# Side-chain swaps in a minibinder for shikimate kinase

The target is shikimate kinase from Pseudomonadota.

Target sequence: MKSFKNIVFLGMMGSGKTTVGKMISKRLNIDFFDVDQEIENKTKQSIKDIFEKKGEIFFRKLEEKETLAILRKNQGVISLGGGAFLNRNIQKEVLENHLSVWLKWDDITLIKRIKNSKKRPVVTKLNKDELKKLIKERSQTYSKSHLKIKCDNLSKQEIVNKIIKLNEKL

Starting binder sequence: DILAKLSRRQKFTYMQFAFQVRRAKREGADLAELRKKVAAKIAELAAAAAAGSDSDEDDDENIEVNSEIMEKTRKFLQELKKQ

Predicted complex (target, then binder):
């Protein structure tokens, strides 16, 4: 009987999806895809520019199309965009055909990680309270995943080792 | 309730098995053969749960298998077994 098609990481920016996903893909010797990066490569535009020029509704339709294509075309490890799993069609595809893994952090820790990101170390448009609210709203959706990993007080290596150990019986 | 007795790894195995059964059913597998595999797997897991062994893998408090998915999994497999 056929296994899960992809391992799909969920979580907000700063959760470590891309870093952990790359490490897993290297350990398993399989491909890695960052959906946001794939969209930017294909369109030759940043996601920010797409929002500004075309708006959110346009971006969410593009995101749905490209995310579903990547999920259906590939076998590997996939890091979803932070908002992608809110989409009912993406959610259905992921839950029915792929293994979804939520990298969960405590709210305060995740806020610190977002602010300390090397990509955005000094800039965020949301204040702490707005970030906390967004994290809580997104967590309701991410909690539908197959697996939740409580990442607090774990190194990225420890997180990877735990996922690999569970996956060895696949 | 079998789910209350399963280890975290046994829950993952059960969930993965149910995924494979759902996919095989969608792809047109022989339902009689699927029912036999489901009955055998449920019996295997019930026997493992009755043995009551604690493993080091159950001590990993950082990994959680979704309980709503586990309940849907249990319902799906029990319904398929009855048909």
């Amino acid at each position: 009987m056929k296994s899960f098609k992809n391992i799909v990481f969920l979580g907000m920016m700063g959760s470590g999806k891309t870093t952990v996903g790359k490490m897993i893909s290297k350990r398993l010797n399989i491909d890695f895809f960052d959906v946001d990066q794939e969209i930017e490569n294909k369109t030759k535009q940043s996601i920010k520019d797409i929002f500004e020029k075309k708006g959110e509704i346009f971006f969410r339709k593009l995101e749905e199309k490209e995310t579903l294509a990547i999920l259906r075309k590939n076998q590997g490890v996939i890091s979803l965009g932070g908002g992608a799993f809110l989409n009912r069609n993406i959610q259905k595809e992921v839950l029915e055909n792929h293994l979804s893994v939520w990298l969960k952090w405590d709210d305060i820790t995740l806020i610190k990680r977002i602010k300390n990101s090397k990509k955005r170390p000094v800039v965020t448009k949301l204040n702490k309270d707005e970030l906390k609210k967004l994290i809580k709203e997104r967590s309701q959706t991410y909690s539908k995943s197959h697996l939740k990993i409580k990442c607090d007080n774990l190194s990225k290596q420890e997180i990877v080792n735990k996922i690999i150990k569970l996956n060895e019986k696949l | 309730d079998i789910l209350a007795k399963l280890s975290r790894r046994q829950k993952f195995t059960y969930m993965q098995f149910a995924f494979q059964v759902r996919r095989a059913k969608r792809e047109g597998a022989d339902l009689a053969e699927l029912r036999k595999k489901v009955a055998a797997k449920i019996a295997e897991l019930a026997a493992a749960a009755a043995a009551g062994s604690d493993s080091d893998e159950d001590d990993d408090e950082n990994i959680e298998v979704n309980s709503e998915i586990m309940e849907k999994t249990r319902k799906f497999l029990q319904e398929l077994k009855k048909q």

All structures and binding effects described here are computed predictions, not measurements.

## The first helix and the strand region

The first variant is Arg26Ser + Asn62Ser. Arg26, in the binder's first helix, hydrogen-bonds to target Asn97. Asn62, just before the binder's strand, bonds to the backbone of target Lys150 and rests against Leu154 and Lys162. The predicted effect is neutral, so the starting design remains the running best. Ser26 has no lasting contact, and Ser62 keeps only the backbone-to-backbone bond, suggesting that neither original side chain is essential.

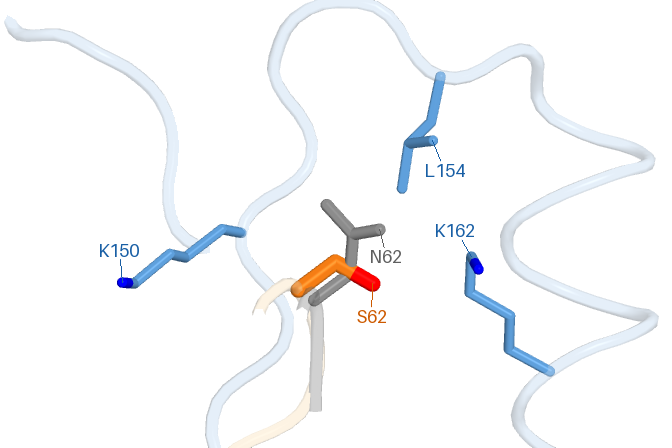
Asn62Ser, with the old side chain in gray, the new one in orange, and target Lys150, Leu154 and Lys162 in blue. Dashes in these pictures mark polar contacts in a single prediction; the text counts only contacts that most of the models share.

Phe19Val + Ile69Lys changes a first-helix ring lying against target Ser3, Phe4, Glu96 and Asn97, and a third-helix residue touching target His146. It ranks far worse. Val19 reaches only Phe4 and Asn97, while Lys69 still meets His146. Valine probably covers too little of this patch, though the new charge at position 69 may also cost something.

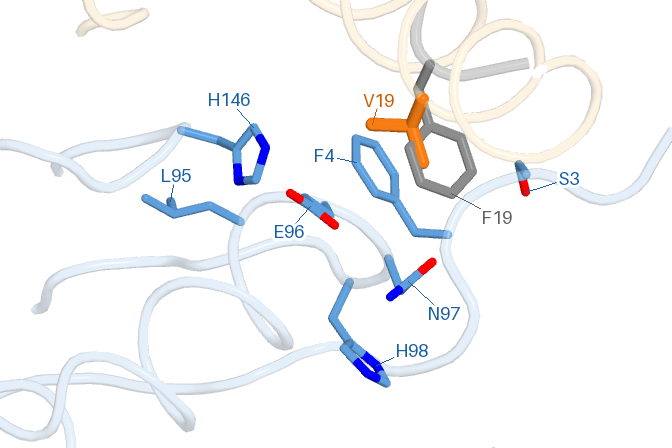
Phe19Val beside target Ser3, Phe4, Glu96 and Asn97.

Phe19Ile + Asn62Ile replaces the same ring, along with the asparagine beside target Lys150. The predicted effect is negative. Ile19 loses target Ser3, and Ile62 gives up target Lys162 and the side-chain hydrogen bond to Lys150. Hydrophobic character alone may not substitute for a broad, flat ring, but either swap could be responsible.

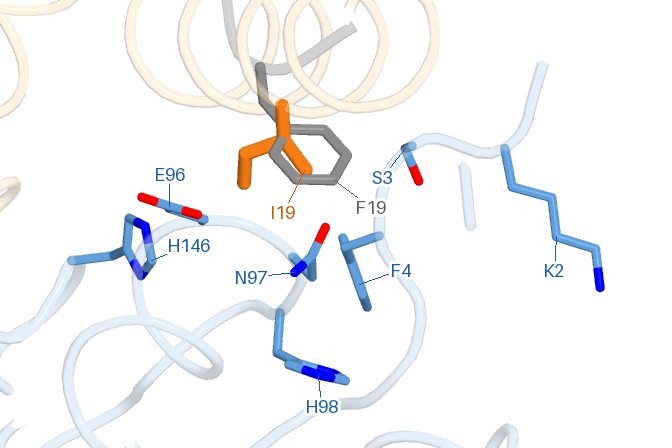
Phe19Ile with target Ser3, Phe4, Glu96 and Asn97.

In Phe12Tyr + Glu64Arg, the original phenylalanine sits among target Leu99, Leu147 and Leu166, and the strand's glutamate forms a salt bridge with target Lys148. The variant ranks level with the running best and is not kept. Tyr12 retains the leucines and adds a hydrogen bond to target Asn167. Arg64 loses the salt bridge but keeps its backbone bond and packing with Lys148. Both swaps may be harmless, or a gain may offset a loss.

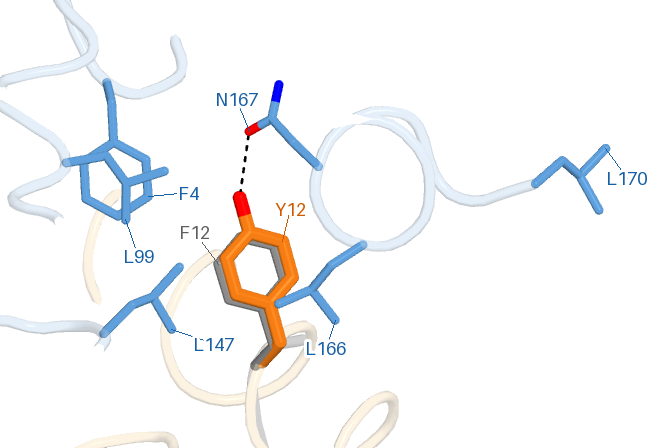
Phe12Tyr among target Leu99, Leu147, Leu166 and Asn167.

Phe17Met + Phe19Ile exchanges the ring on target Met1 and the ring on the patch around target Phe4. This variant ranks worse. Met17 finds no stable partner, and Ile19 touches target Phe4, Asn97 and His146 but not Ser3 or Glu96. The result again fits a preference for an aromatic at position 19, although lost packing on Met1 could contribute.

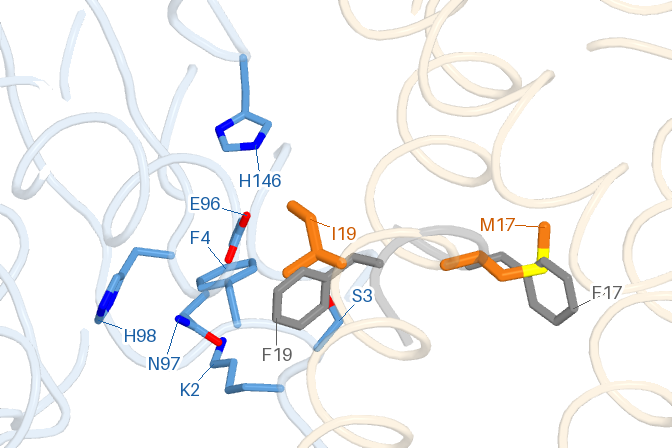
Phe17Met + Phe19Ile, with target Ser3, Phe4, Asn97 and His146.

Next comes Arg9Glu + Asn62Ile. Binder Arg9 hydrogen-bonds to the backbone of target Lys165, as binder Asn62 does to that of target Lys150. The predicted effect is strongly negative. The binder can no longer be placed reliably, so its new contacts are unknown. Since an earlier variant with Ile62 kept its placement, suspicion falls on the charge reversal at position 9, where a glutamate side chain cannot donate hydrogen bonds as arginine does.

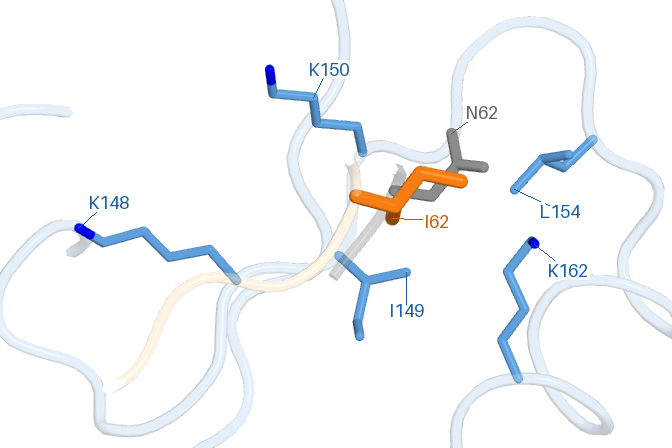
Asn62Ile near target Lys150, Leu154 and Lys162.

Arg8Lys + Gln20Ala alters a first-helix arginine with no regular target contact and a glutamine that leans on target Met1. The predicted effect is positive, and this becomes the running best, with both swaps carried forward. Lys8 only grazes target Leu166, Ala20 still touches Met1, and binder Gln16 gains a backbone hydrogen bond to target Ser3. Small, helix-favoring alanine may help the helix settle against the target's N-terminus, but the contacts do not show which swap matters.

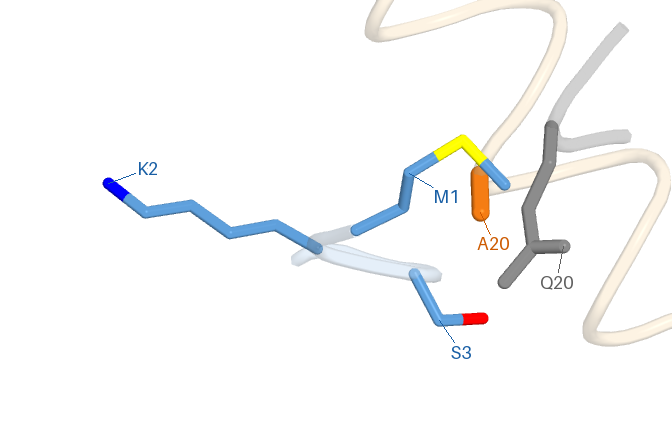
Gln20Ala beside target Met1, Lys2 and Ser3.

## The strand and its flanks

Asn62Ser + Ile69Tyr changes residues on either side of the strand, the first touching target Lys150, Leu154 and Lys162 and the second target His146. It ranks worse than the running best. Ser62 holds only its backbone bond, and Tyr69 stays on His146. Because Ser62 was tolerated earlier, the bulky tyrosine is the likelier cause, though its contacts reveal no obvious problem.

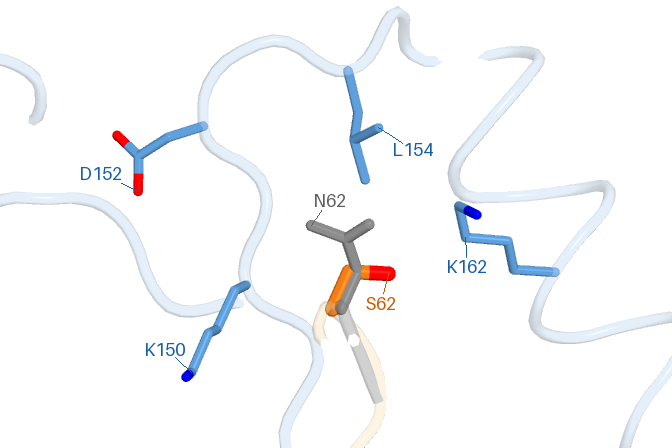
Asn62Ser with target Lys150, Asp152, Leu154 and Lys162.

Asn62Arg + Glu64Gly replaces that same asparagine and the glutamate salt-bridged to target Lys148. The ranking is essentially unchanged, and the running best stands. Arg62 bonds to the backbones of target Lys150 and Asp152, while Gly64 keeps just its backbone bond to Lys148. Backbone pairing may matter more here than the salt bridge, unless arginine's added contacts are compensating.

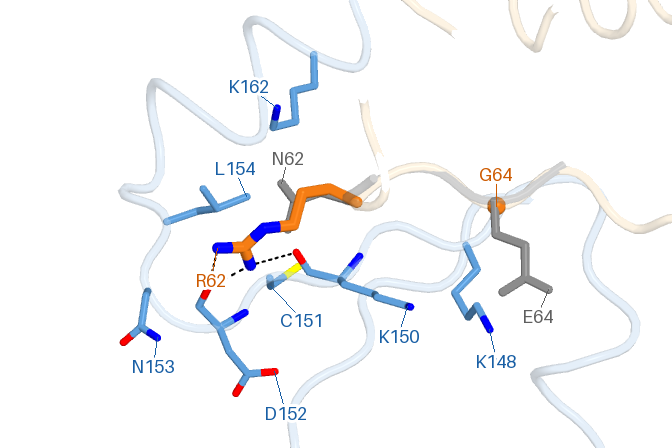
Asn62Arg + Glu64Gly along target Lys148, Lys150 and Asp152.

In Asn62Ser + Val65Phe, the asparagine beside target Lys150 changes together with a strand valine resting on target Leu147. The variant ranks better and becomes the running best, keeping both swaps. Phe65 stays on Leu147, Ser62 retains its backbone bond and lies against Lys150, and binder Met15 now reaches target Leu99. A larger hydrophobic side chain plausibly fills the space by Leu147 more fully. Earlier Ser62 variants brought no gain, which points toward Phe65 without isolating it.

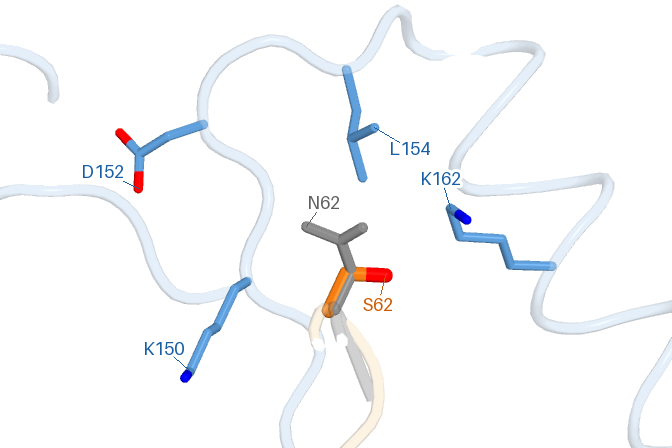
Asn62Ser next to target Lys150, Leu154 and Lys162.

## Along the face of the first helix

Phe12Ile + Thr13Ile changes adjacent helix residues. In the running best, Phe12 nestles among target Phe4, Leu99, Leu166 and Asn167, and Thr13 touches target Leu170. Here the predicted effect is negative. Ile12 contacts target Leu147, Leu166 and Leu170 instead, and Ile13 merely brushes target Lys169. As tyrosine was tolerated at position 12, this pocket seems to prefer a ring, though the swap at 13 may share the blame.

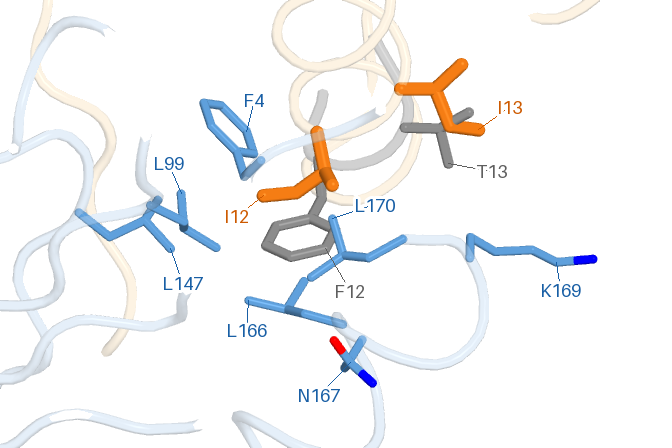
Phe12Ile + Thr13Ile among target Phe4, Leu99, Leu166, Lys169 and Leu170.

Gln10Trp + Ser62Glu replaces a glutamine lying on target Leu170 and the serine paired with target Lys150. It ranks far worse, and no dependable binding arrangement emerges. Tryptophan may be too large beside the target's C-terminus, or another acidic residue may unsettle the binder's already acidic loop. Without contacts, both remain guesses.

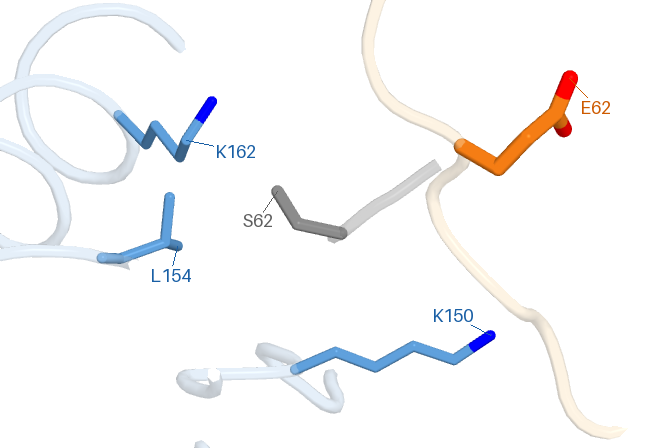
Ser62Glu, overlaid on the earlier design's pose, near target Lys150, Leu154 and Lys162.

With Gln10Arg + Arg26Ala, the glutamine on target Leu170 changes alongside the arginine bonded to target Asn97. The predicted effect is strongly negative, again leaving the binder's position uncertain. Losing the Asn97 bond was tolerated with Ser26, and both variants that replace Gln10 fare badly. Position 10 therefore looks the more sensitive, perhaps because larger side chains fit poorly there.

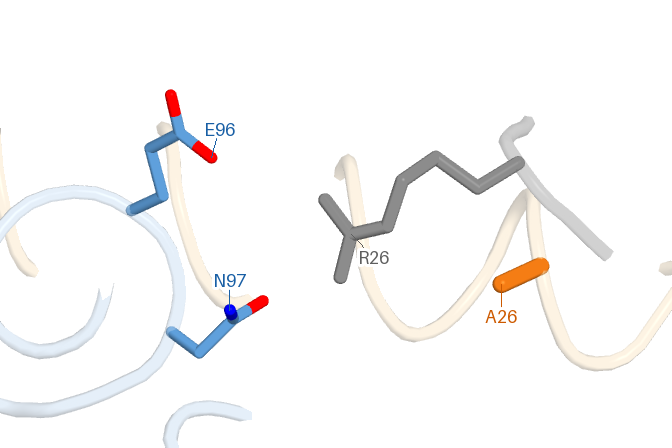
Arg26Ala, superimposed on the earlier design's pose, beside target Glu96 and Asn97.

Met15Leu + Phe17Ala swaps a methionine spanning target Leu99 and His146, and the ring on target Met1. The pair ranks worse. Leu15 keeps His146 but loses Leu99, and Ala17 makes no persistent contact. Both replacements have shorter reach, so reduced hydrophobic packing is a reasonable explanation, even though binder Phe19 and Leu34 pick up Leu99 and Met1, respectively.

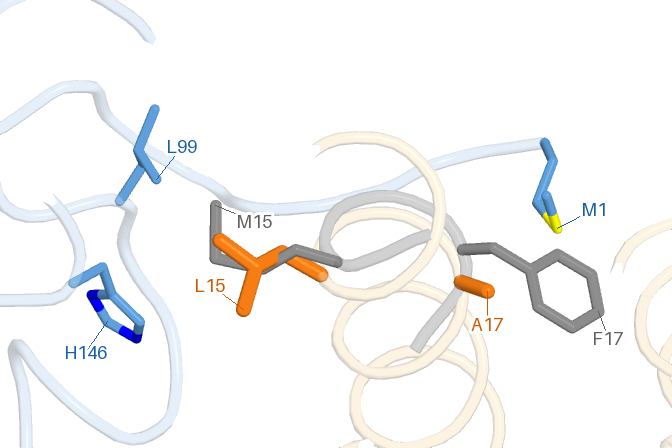
Met15Leu + Phe17Ala with target Met1, Leu99 and His146.

Phe19Ser + Ile69Asn changes residues that both now touch target His146, with Phe19 also covering target Ser3, Phe4, Asn97 and His98. A large negative effect is predicted, and the complex has no trustworthy arrangement. Small polar side chains probably cannot supply the packing this surface needs. Every replacement of Phe19 has accompanied a worse ranking, although always with a second swap.

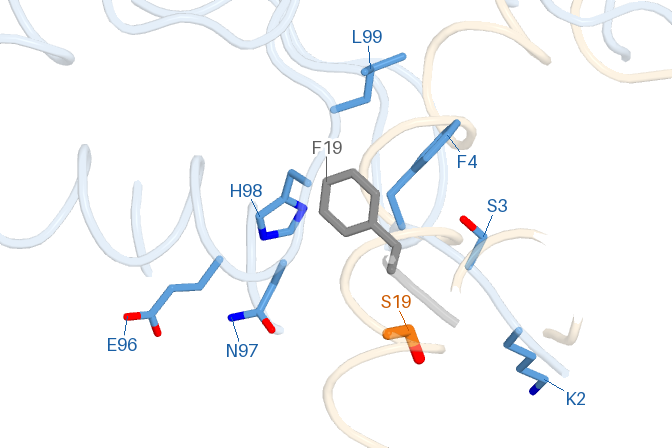
Phe19Ser, placed on the earlier design's pose, with target Ser3, Phe4, Asn97 and His98.

## The acidic loop and the strand

In Asp60Arg + Ile63Asp, the original loop aspartate forms a salt bridge with target Lys162, and the strand isoleucine tucks against target Ile149 and Leu166. This variant ranks far worse. Arg60 has no settled contact, and Asp63 keeps Ile149 but loses Leu166. Either swap could hurt: one puts a positive charge near target lysines, and the other presses a carboxylate onto a hydrophobic surface.

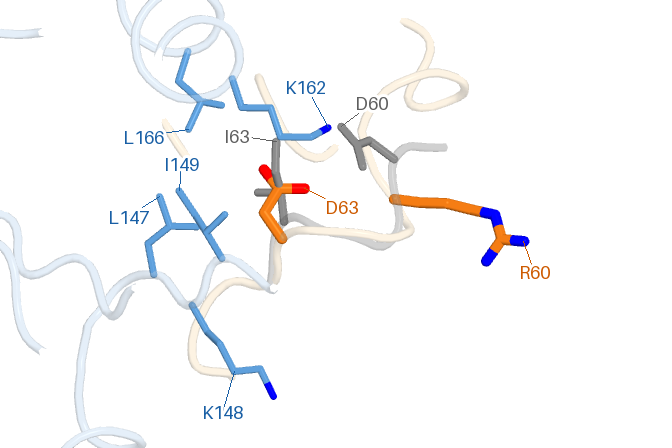
Asp60Arg + Ile63Asp near target Ile149, Lys162 and Leu166.

Glu61Gln + Glu64Tyr replaces a glutamate that only skims target Lys150 and another that now forms salt bridges with target Lys148 and Lys150. The predicted effect is neutral, and neither swap is kept. Gln61 makes no lasting contact, while Tyr64 retains the backbone bond and lies against both lysines. As with arginine and glycine at position 64, the salt bridges appear dispensable while the backbone stays paired.

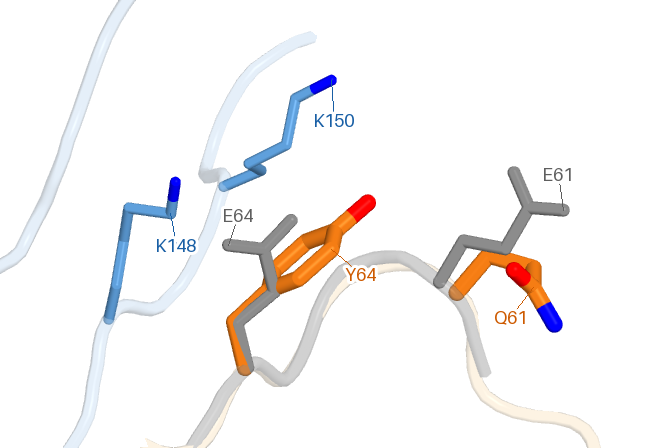
Glu61Gln + Glu64Tyr beside target Lys148 and Lys150.

## The interface as a whole

The best design overall carries Arg8Lys + Gln20Ala + Asn62Ser + Val65Phe. It ranks better than the start, and its interface is predicted with confidence.

Final binder sequence: DILAKLSKRQKFTYMQFAFAVRRAKREGADLAELRKKVAAKIAELAAAAAAGSDSDEDDDESIEFNSEIMEKTRKFLQELKKQ

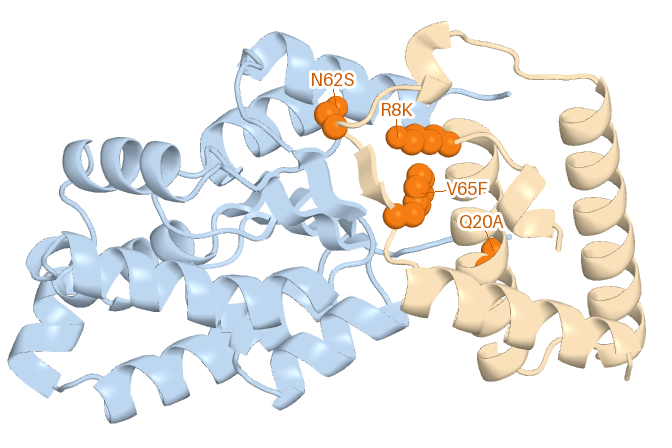
The final complex, with the target in pale blue, the binder in pale orange, and side chains that differ from the start as orange spheres.

Because the swaps all came in pairs, preferences at single positions are inferences. The predictions favor a first helix with broad hydrophobic side chains: an aromatic at binder position 12 against target Leu99 and Leu166, and phenylalanine at 19 over target Phe4 and Asn97. They also favor keeping binder Met15 by target Leu99 and His146, binder Phe17 on target Met1, and binder Arg9 and Gln10 by the target's C-terminus. Alanine at 20, together with lysine at 8, suits this helix.

Along the strand, the predictions favor backbone pairing with target His146, Lys148 and Lys150. Hydrophobic side chains support it, with binder Ile63 on target Ile149 and Leu166, binder Phe65 on target Leu147, and nearby binder Ile69 on target His146. An acidic residue at binder position 60 complements target Lys162. Binder positions 26 and 64 appear permissive, and 62 accepts asparagine, serine or arginine.

The binder changes to avoid, by these predictions, are removing the rings at 12, 17 or 19, enlarging Gln10, reversing the charge at 9 or 60, placing isoleucine or glutamate at 62, and putting charged or polar groups at 63 or 69.